The target was a DUF4944 domain-containing protein from Bacillales.

Target sequence: MKKKQYLKWVLLVLILGIGGYWYYSNNAIWGTSDNGMWKANYKKNSDETVGGWIGHIEQKSGGKVQIKEIRFTDNEKTLMKDGNFHEKRREDGEDRSVTKLDPFSTDFYLGNPPKKNHVYKLHITWEKKGHFQTDTFRLK

Starting binder sequence: DLDKYQNKQLTAKQARELLDKYKKLAKELVAKHPKDEKIKKILKALKNLMEEVRREVPDDEPEAFVYSSTKYEILKAAKRAEKFKEENQ

This is the structural model for those sequences.
């Protein structure tokens, strides 16, 4: 009885530990805009030197556009706002772009993980042929 | 210290001040370790980041924010310089 009960407890602790590690490691949030034009994620930074979380935004359709503003919000509170993008390469020794203009892609950085029961959204304002549009979509 | 910037946007003024501080540290470390390629690479990254800040924000707008990705790279290069100093005292 006690050995079988201890075995159940040991197994439960191991399963919760493995599940907790997996959940923590894979607790990224993701989103796609309703028109399919934008995909994004926000995931834990694997580089422990700075830590924090990194977002990535990719344009998947719509041709060349001019990005005017990208805003990332937590329950409608702005966490970061970037604009005036140019072509940009990493300076950390990796040979890849941080920002591309066509098709558009960029990274953004924040220190805090996503909180449970909070609504995280990207708001992407862009221009094409003199017309402005804002695409807003949730990451979950 | 550097941790205060993780959850804040970084103004161009703050970015330049951080970069000037850590370029000075990295130059001192290069002088002490002239054959070490790691610290030379860190110094090069800090110099390139100063040029990037100037590209992102005109000199007459010191309170405008740099990109959050540029903030990340500044913090990373600065922390790498600090780590090098601690490991090579």

All structures and all gains, losses and ties in binding reported here were computed rather than measured.

The first mutant combined S68F and K71L, and the predicted verdict was greatly reduced binding. Binder Ser68, in helix 4, had hydrogen-bonded to target Asp82 and the backbone of target Tyr109, while binder Lys71 rested against that tyrosine. The mutant could not be placed reliably. Phenylalanine lacks serine's hydroxyl and may have crowded this polar site, although the two mutations were not separated. The starting design remained the incumbent.

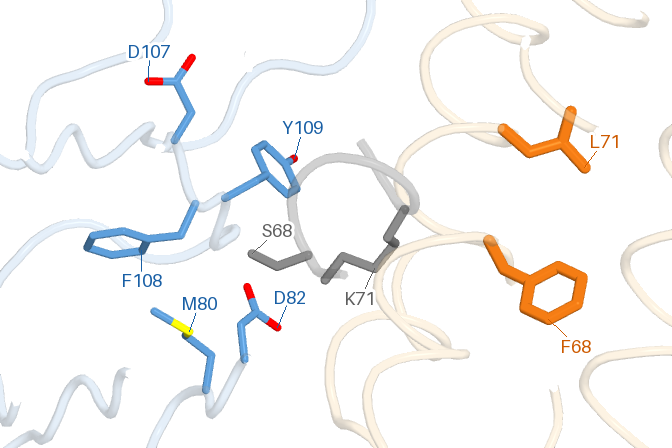
S68F and K71L laid onto the earlier pose near target Asp82 and Tyr109, with old side chains gray, new ones orange and target residues blue. The close-ups each come from a single predicted structure, whose polar contacts are dashed; the description keeps to bonds found in a majority of the models.

Relative to the incumbent, Q6M, Y67G, E73I and R80P made a far poorer predicted binder. Binder Met6 touched target Leu110 but lost glutamine's hydrogen bonds to target Val50, Tyr109 and Gly111. Binder Gly67 gave up tyrosine's contacts with target Asn84, Phe85 and His86, and the proline may also have strained helix 4.

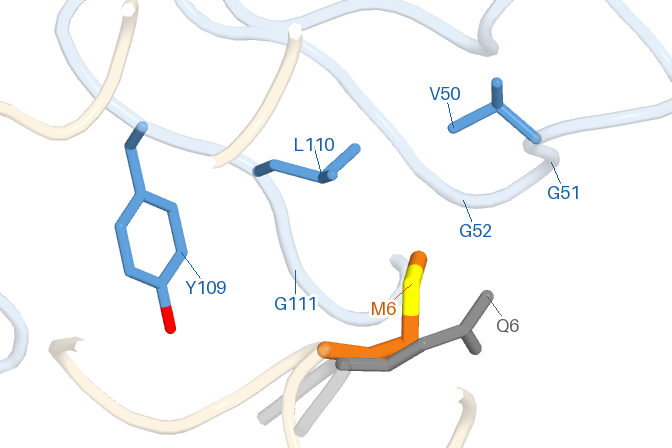
Q6M with target Val50, Tyr109, Leu110 and Gly111.

Modelling placed L49M with E73I below the incumbent. Binder residue 49 lost its marginal contact with target Glu91, and binder Glu52 lost a hydrogen bond to target His86. Binder Glu73 had lain against target Arg90, whereas isoleucine met target Asp95, plausibly a poor partner for a hydrocarbon.

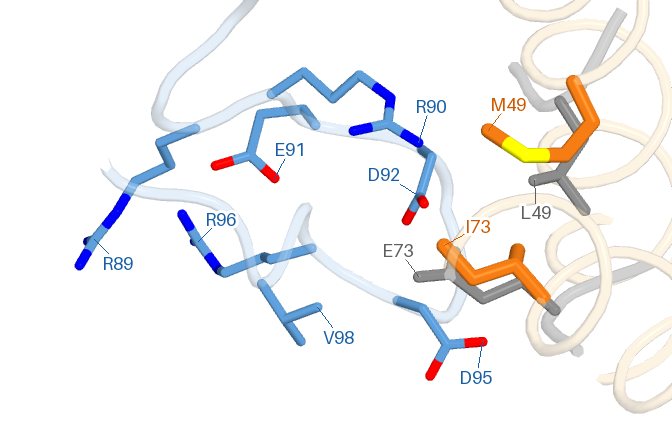
E73I and L49M with target Arg90, Glu91 and Asp95.

For Q6T with Q9Y, the computed verdict was much weaker binding. Binder Tyr9 kept glutamine's bond to the backbone of target Lys81 and added contact with target Met80. The shorter Thr6, however, merely touched target Gly111, without the hydrogen bonds of binder Gln6. That loss probably outweighed the added packing.

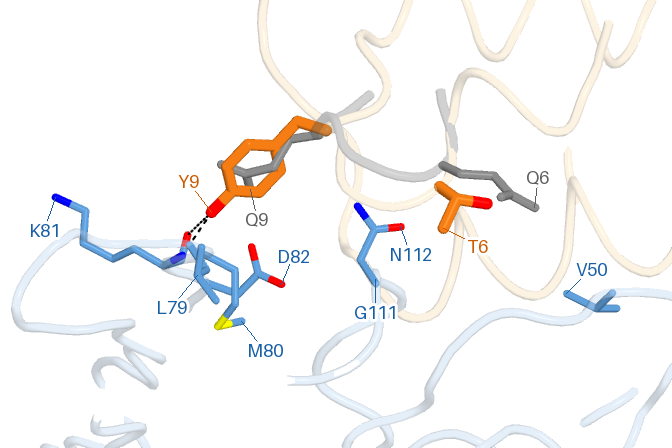
Q6T and Q9Y with target Val50, Met80, Lys81 and Gly111.

A45G, E52Q, Y72Q and E73R gave a binder predicted to be far poorer than the incumbent, and no dependable pose emerged. Binder Tyr72 had hydrogen-bonded to target Asn45 and nestled among target Val50, Ile54 and Tyr109. Glutamine would be unlikely to fill that largely hydrophobic site, though the other mutations may have contributed.

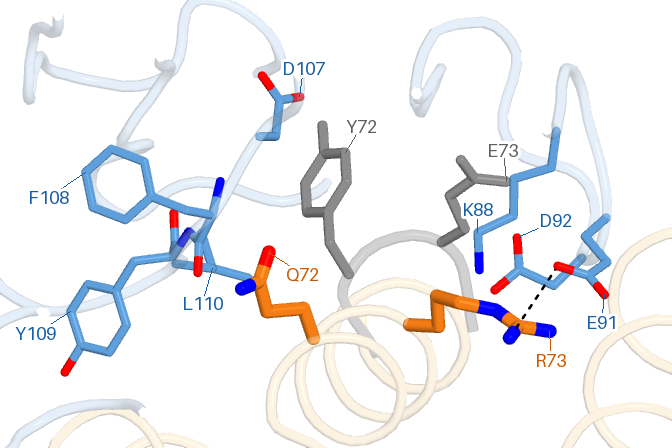
Y72Q and E73R with target Lys88, Glu91 and Tyr109.

The calculations ranked K71Y with L75V beneath the incumbent. Binder Tyr71 lay against target Tyr109, as lysine had, while Val75 contacted the same ring in place of leucine's partner, target Val50. Binder Gln6 also lost its bond to the Val50 backbone. New contacts farther along helix 4 apparently did not compensate.

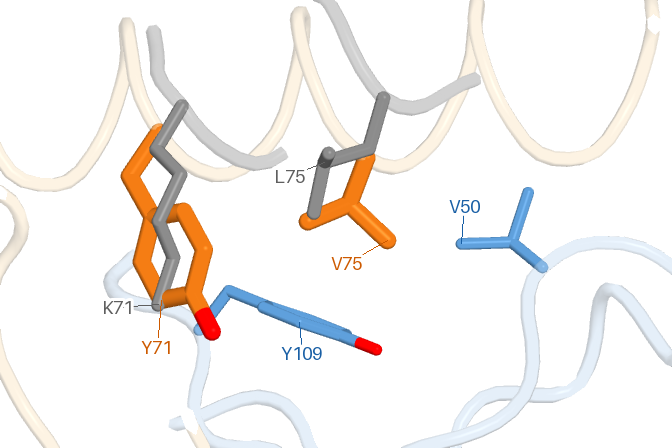
L75V and K71Y with target Val50 and Tyr109.

The predicted verdict on Y72T with L75F was a large loss of binding. Both new residues contacted target Tyr109, threonine also bonding to its backbone, but their predecessors' contacts with target Asn45, Val50 and Ile54 disappeared and the binder shifted. This again suggested that binder Tyr72 and Leu75 helped seat helix 4.

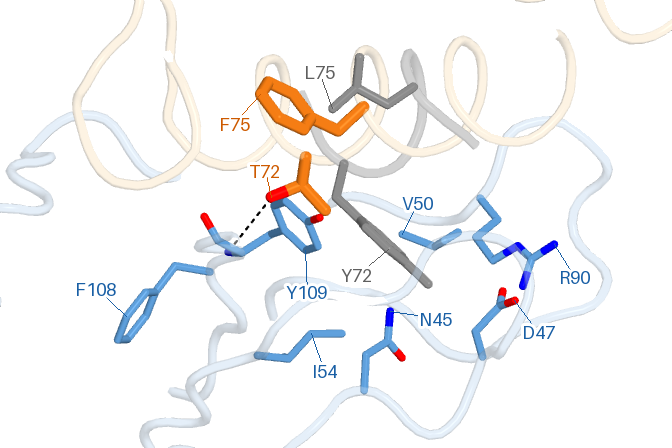
Y72T and L75F with target Asn45, Val50, Ile54 and Tyr109.

Compared with the incumbent, N7H, Q9V, N48R and E56T made a much poorer modelled binder, whose position was uncertain. The replaced residues had all made polar links: binder Asn7 to target Gly111 and Asn112, Gln9 to target Lys81, Asn48 to target Glu91, and Glu56, through a salt bridge, to target Lys88. No single mutation could be blamed.

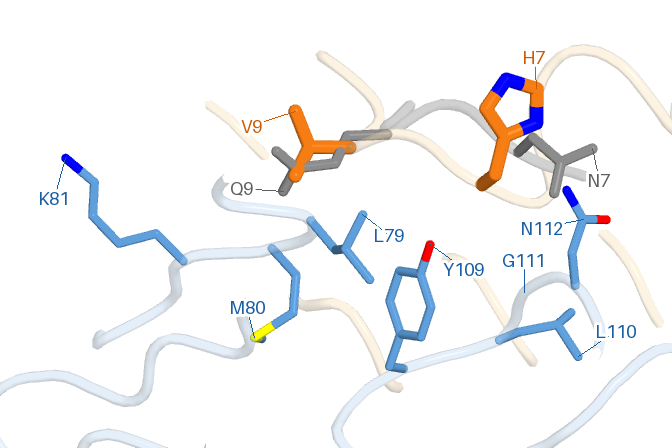
N7H and Q9V with target Lys81, Gly111 and Asn112.

Prediction put Q9W, A45Y, L49T and L75E far below the incumbent, again without a trustworthy pose. Binder Leu75 had covered target Val50, where a carboxylate would be costly to bury. The bulky rings may also have fitted poorly where binder Gln9 had bonded to target Lys81 and binder Ala45 had grazed target Glu91.

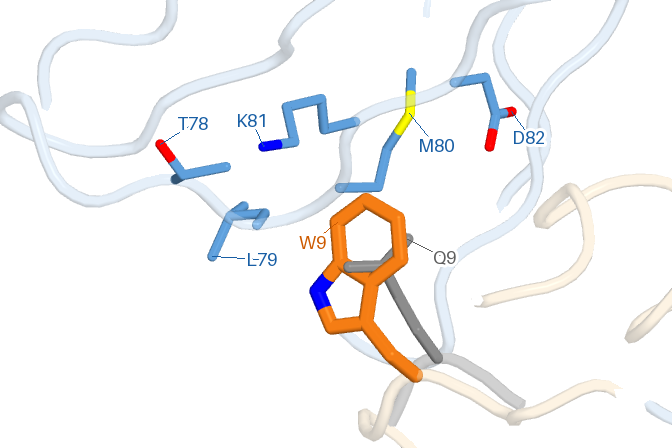
Q9W laid onto the earlier pose near target Met80, Lys81 and Asp82.

The computed verdict on Y67N with E73K was improved binding. In the binder loop, Asn67 exchanged tyrosine's contacts with target Asn84, Phe85 and His86 for packing against target Asp82 and a hydrogen bond to the backbone of target Gly83. The backbone of binder Glu56 gained a bond to target Asn84. A compact amide may suit this polar stretch. Binder Lys73 left glutamate's partner, target Arg90, and sat near the like-charged target Lys88, which did not explain a gain. Both mutations were carried forward.

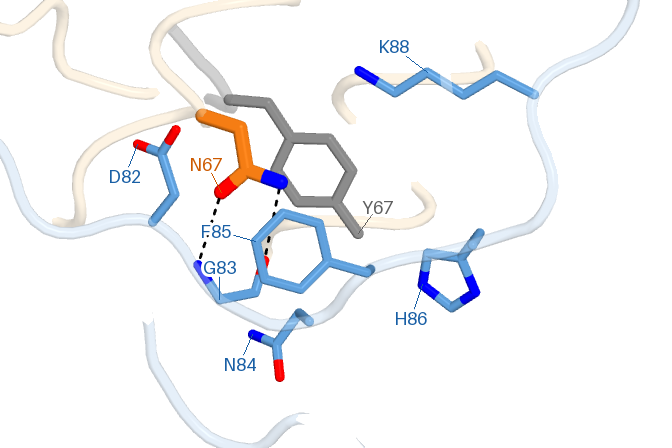
Y67N with target Asp82, Gly83, Asn84 and His86.

Against this new incumbent, N67E, S68R, S69F and K73M yielded a far poorer predicted binder that could not be positioned with confidence. Binder Ser68 and Ser69 had hydrogen-bonded to target Asp82 and Lys88, respectively, and large replacements probably did not fit. Binder Glu67 may also have been repelled by target Asp82.

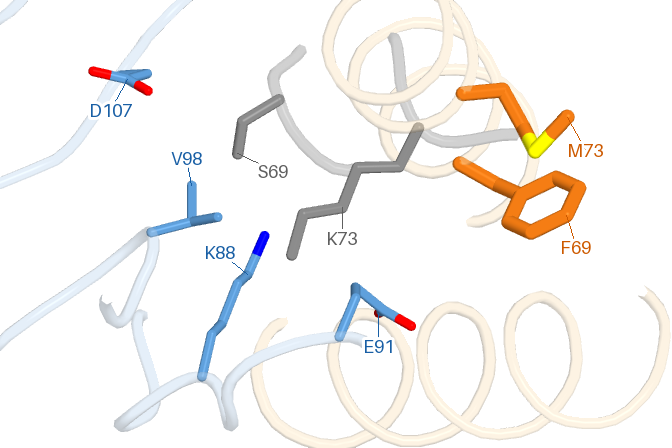
K73M and S69F laid onto the earlier pose near target Lys88, Glu91 and Asp107.

Modelling placed Q6K, D20N, L49D and R55L above the incumbent. Binder Lys6, in helix 1, retained the bonds to the backbones of target Val50 and Gly111 but lost contact with target Tyr109. Binder Leu55, in helix 3, still leaned on target His86, without arginine's charge or its backbone hydrogen bond. Binder positions 20 and 49 had no lasting target contact before or after. The contacts did not explain the gain, and all four mutations passed into the incumbent.

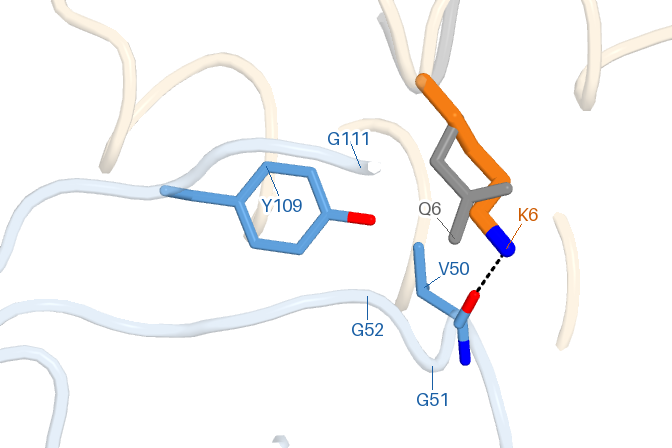
Q6K with target Val50, Tyr109 and Gly111.

For I42F, E52Q, L55F and K79Q, the verdict was sharply reduced predicted binding. Binder Gln52 lost glutamate's salt bridge to target Lys88, Phe55 met target Arg89 instead of His86, and Gln79 kept target Thr49 but lost Val50. Binder position 42 stayed clear of the target. The binder shifted and its Lys6 hydrogen bonds broke, suggesting that lost charge pairing and added bulk may have unsettled the wider interface.

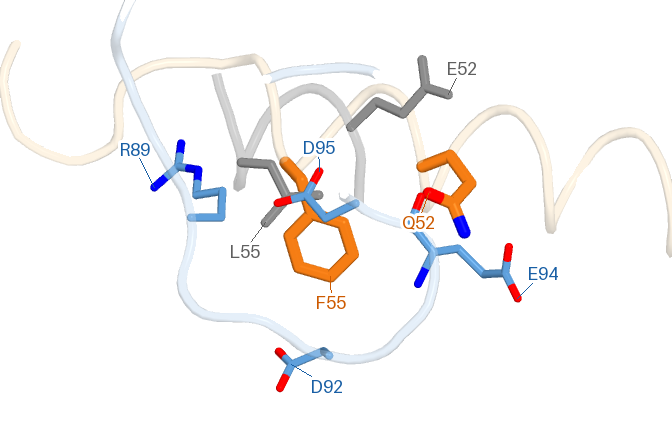
L55F and E52Q, with the old binder laid onto the new pose, near target Arg89, Asp92 and Asp95.

Relative to the incumbent, K6R with R80A made a poorer modelled binder. Binder Arg6 still bonded to the backbone of target Val50, but traded target Gly111 for Gly52 and Leu110. Binder Ser68, Lys71 and Tyr72 all lost interactions with target Tyr109. Since binder Arg80 had only brushed target Thr49, the larger group at position 6 was the likelier cause.

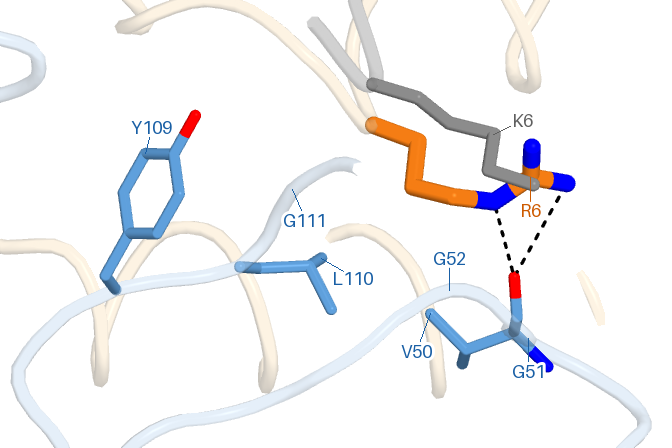
K6R with target Val50, Gly52, Leu110 and Gly111.

The calculations put K44D with N48E below the incumbent. Binder Asn48 had rested against target Glu91, with binder Lys44 at the edge of contact, and neither replacement held on to the target. The pose moved, separating binder Glu52 and Leu55 from target Lys88 and His86. Repulsion from the acidic target loop around Glu91 was a plausible reason.

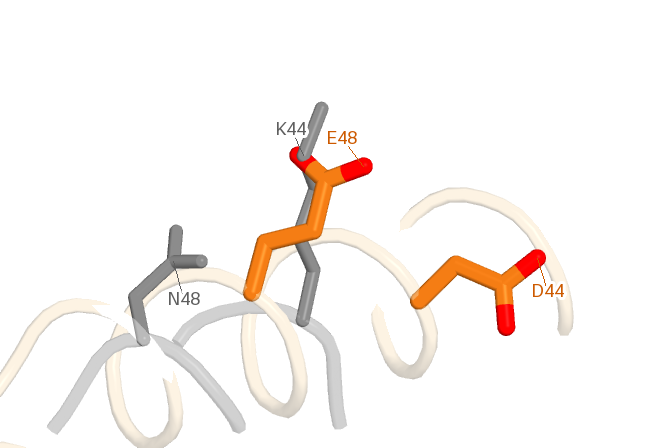
N48E and K44D, with the old binder laid onto the new pose and no target residue near enough to draw.

The predicted verdict on K6Q, L55R, N67Y and K73E, all reversions to starting residues, was reduced binding. Binder Gln6 regained its bond to target Tyr109, and Tyr67 returned to target Asn84, Phe85 and His86. However, binder Glu52 lost its salt bridge to target Lys88, and binder Glu56 and Ser68 lost hydrogen bonds to target Asn84 and Asp82. These polar links may have mattered more than the restored contacts.

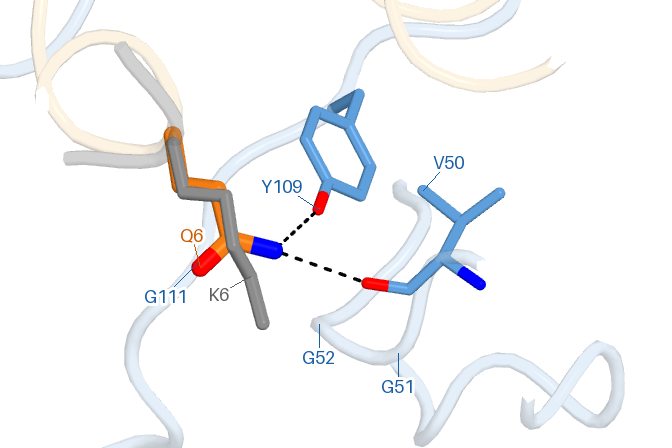
K6Q with target Val50, Tyr109 and Gly111.

A45L with N48T made a binder predicted to be roughly equivalent to the incumbent. Binder Leu45 packed against target Glu94, which alanine had scarcely reached, while Thr48 kept little of asparagine's contact with target Glu91. Binder Lys41 gained a bond to the backbone of target Asp92. The gains and the loss may have cancelled, and the incumbent was retained.

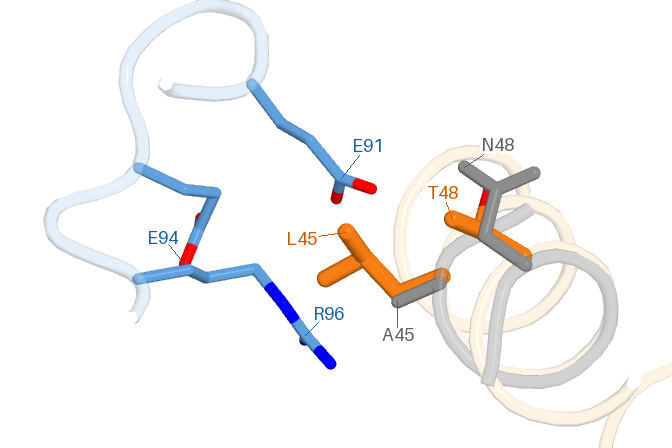
A45L and N48T with target Glu91, Glu94 and Arg96.

The best design overall carried Q6K, D20N, L49D, R55L, Y67N and E73K. It was predicted to bind far better than the starting design, with a confidently modelled interface.

Final binder sequence: DLDKYKNKQLTAKQARELLNKYKKLAKELVAKHPKDEKIKKILKALKNDMEEVRLEVPDDEPEAFVNSSTKYKILKAAKRAEKFKEENQ

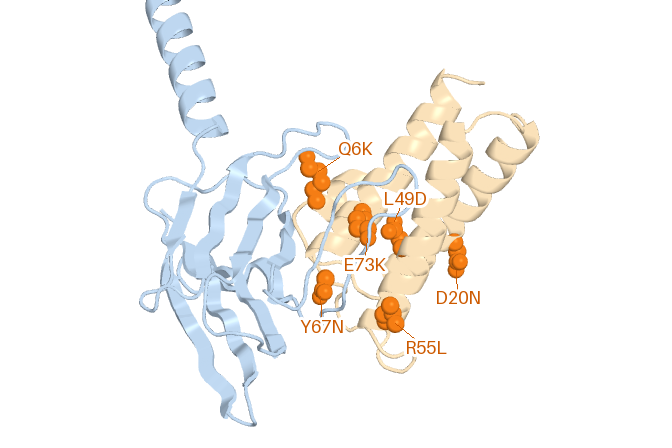
The whole final complex, with the target pale blue, the binder pale orange and the side chains that differ from the start as orange spheres.

The predictions favored a binder anchored by helix 4, although mutations always came in groups and individual roles were therefore inferred. Small hydroxyl residues at binder positions 68 to 70 bonded to target Asp82, Lys88 and the Tyr109 backbone. Binder Tyr72 filled the patch formed by target Val50, Ile54 and Tyr109, flanked by binder Lys71 and Leu75, while binder Lys76 paired with target Asp47 and Asp95.

Around that core, the favored binder had lysine at position 6 to reach the backbones of target Val50 and Gly111, asparagine at 67 beside target Asp82 and Gly83, leucine at 55 against target His86, and glutamates at 52 and 56 to pair with target Lys88. The predictions disfavored mutants with bulky residues at binder positions 68 and 69, loss of the ring at 72, replacement of Leu75, or methionine, threonine or arginine at 6. They also went against those that neutralized binder Glu52 or set acids at positions 44 and 48 opposite target Glu91.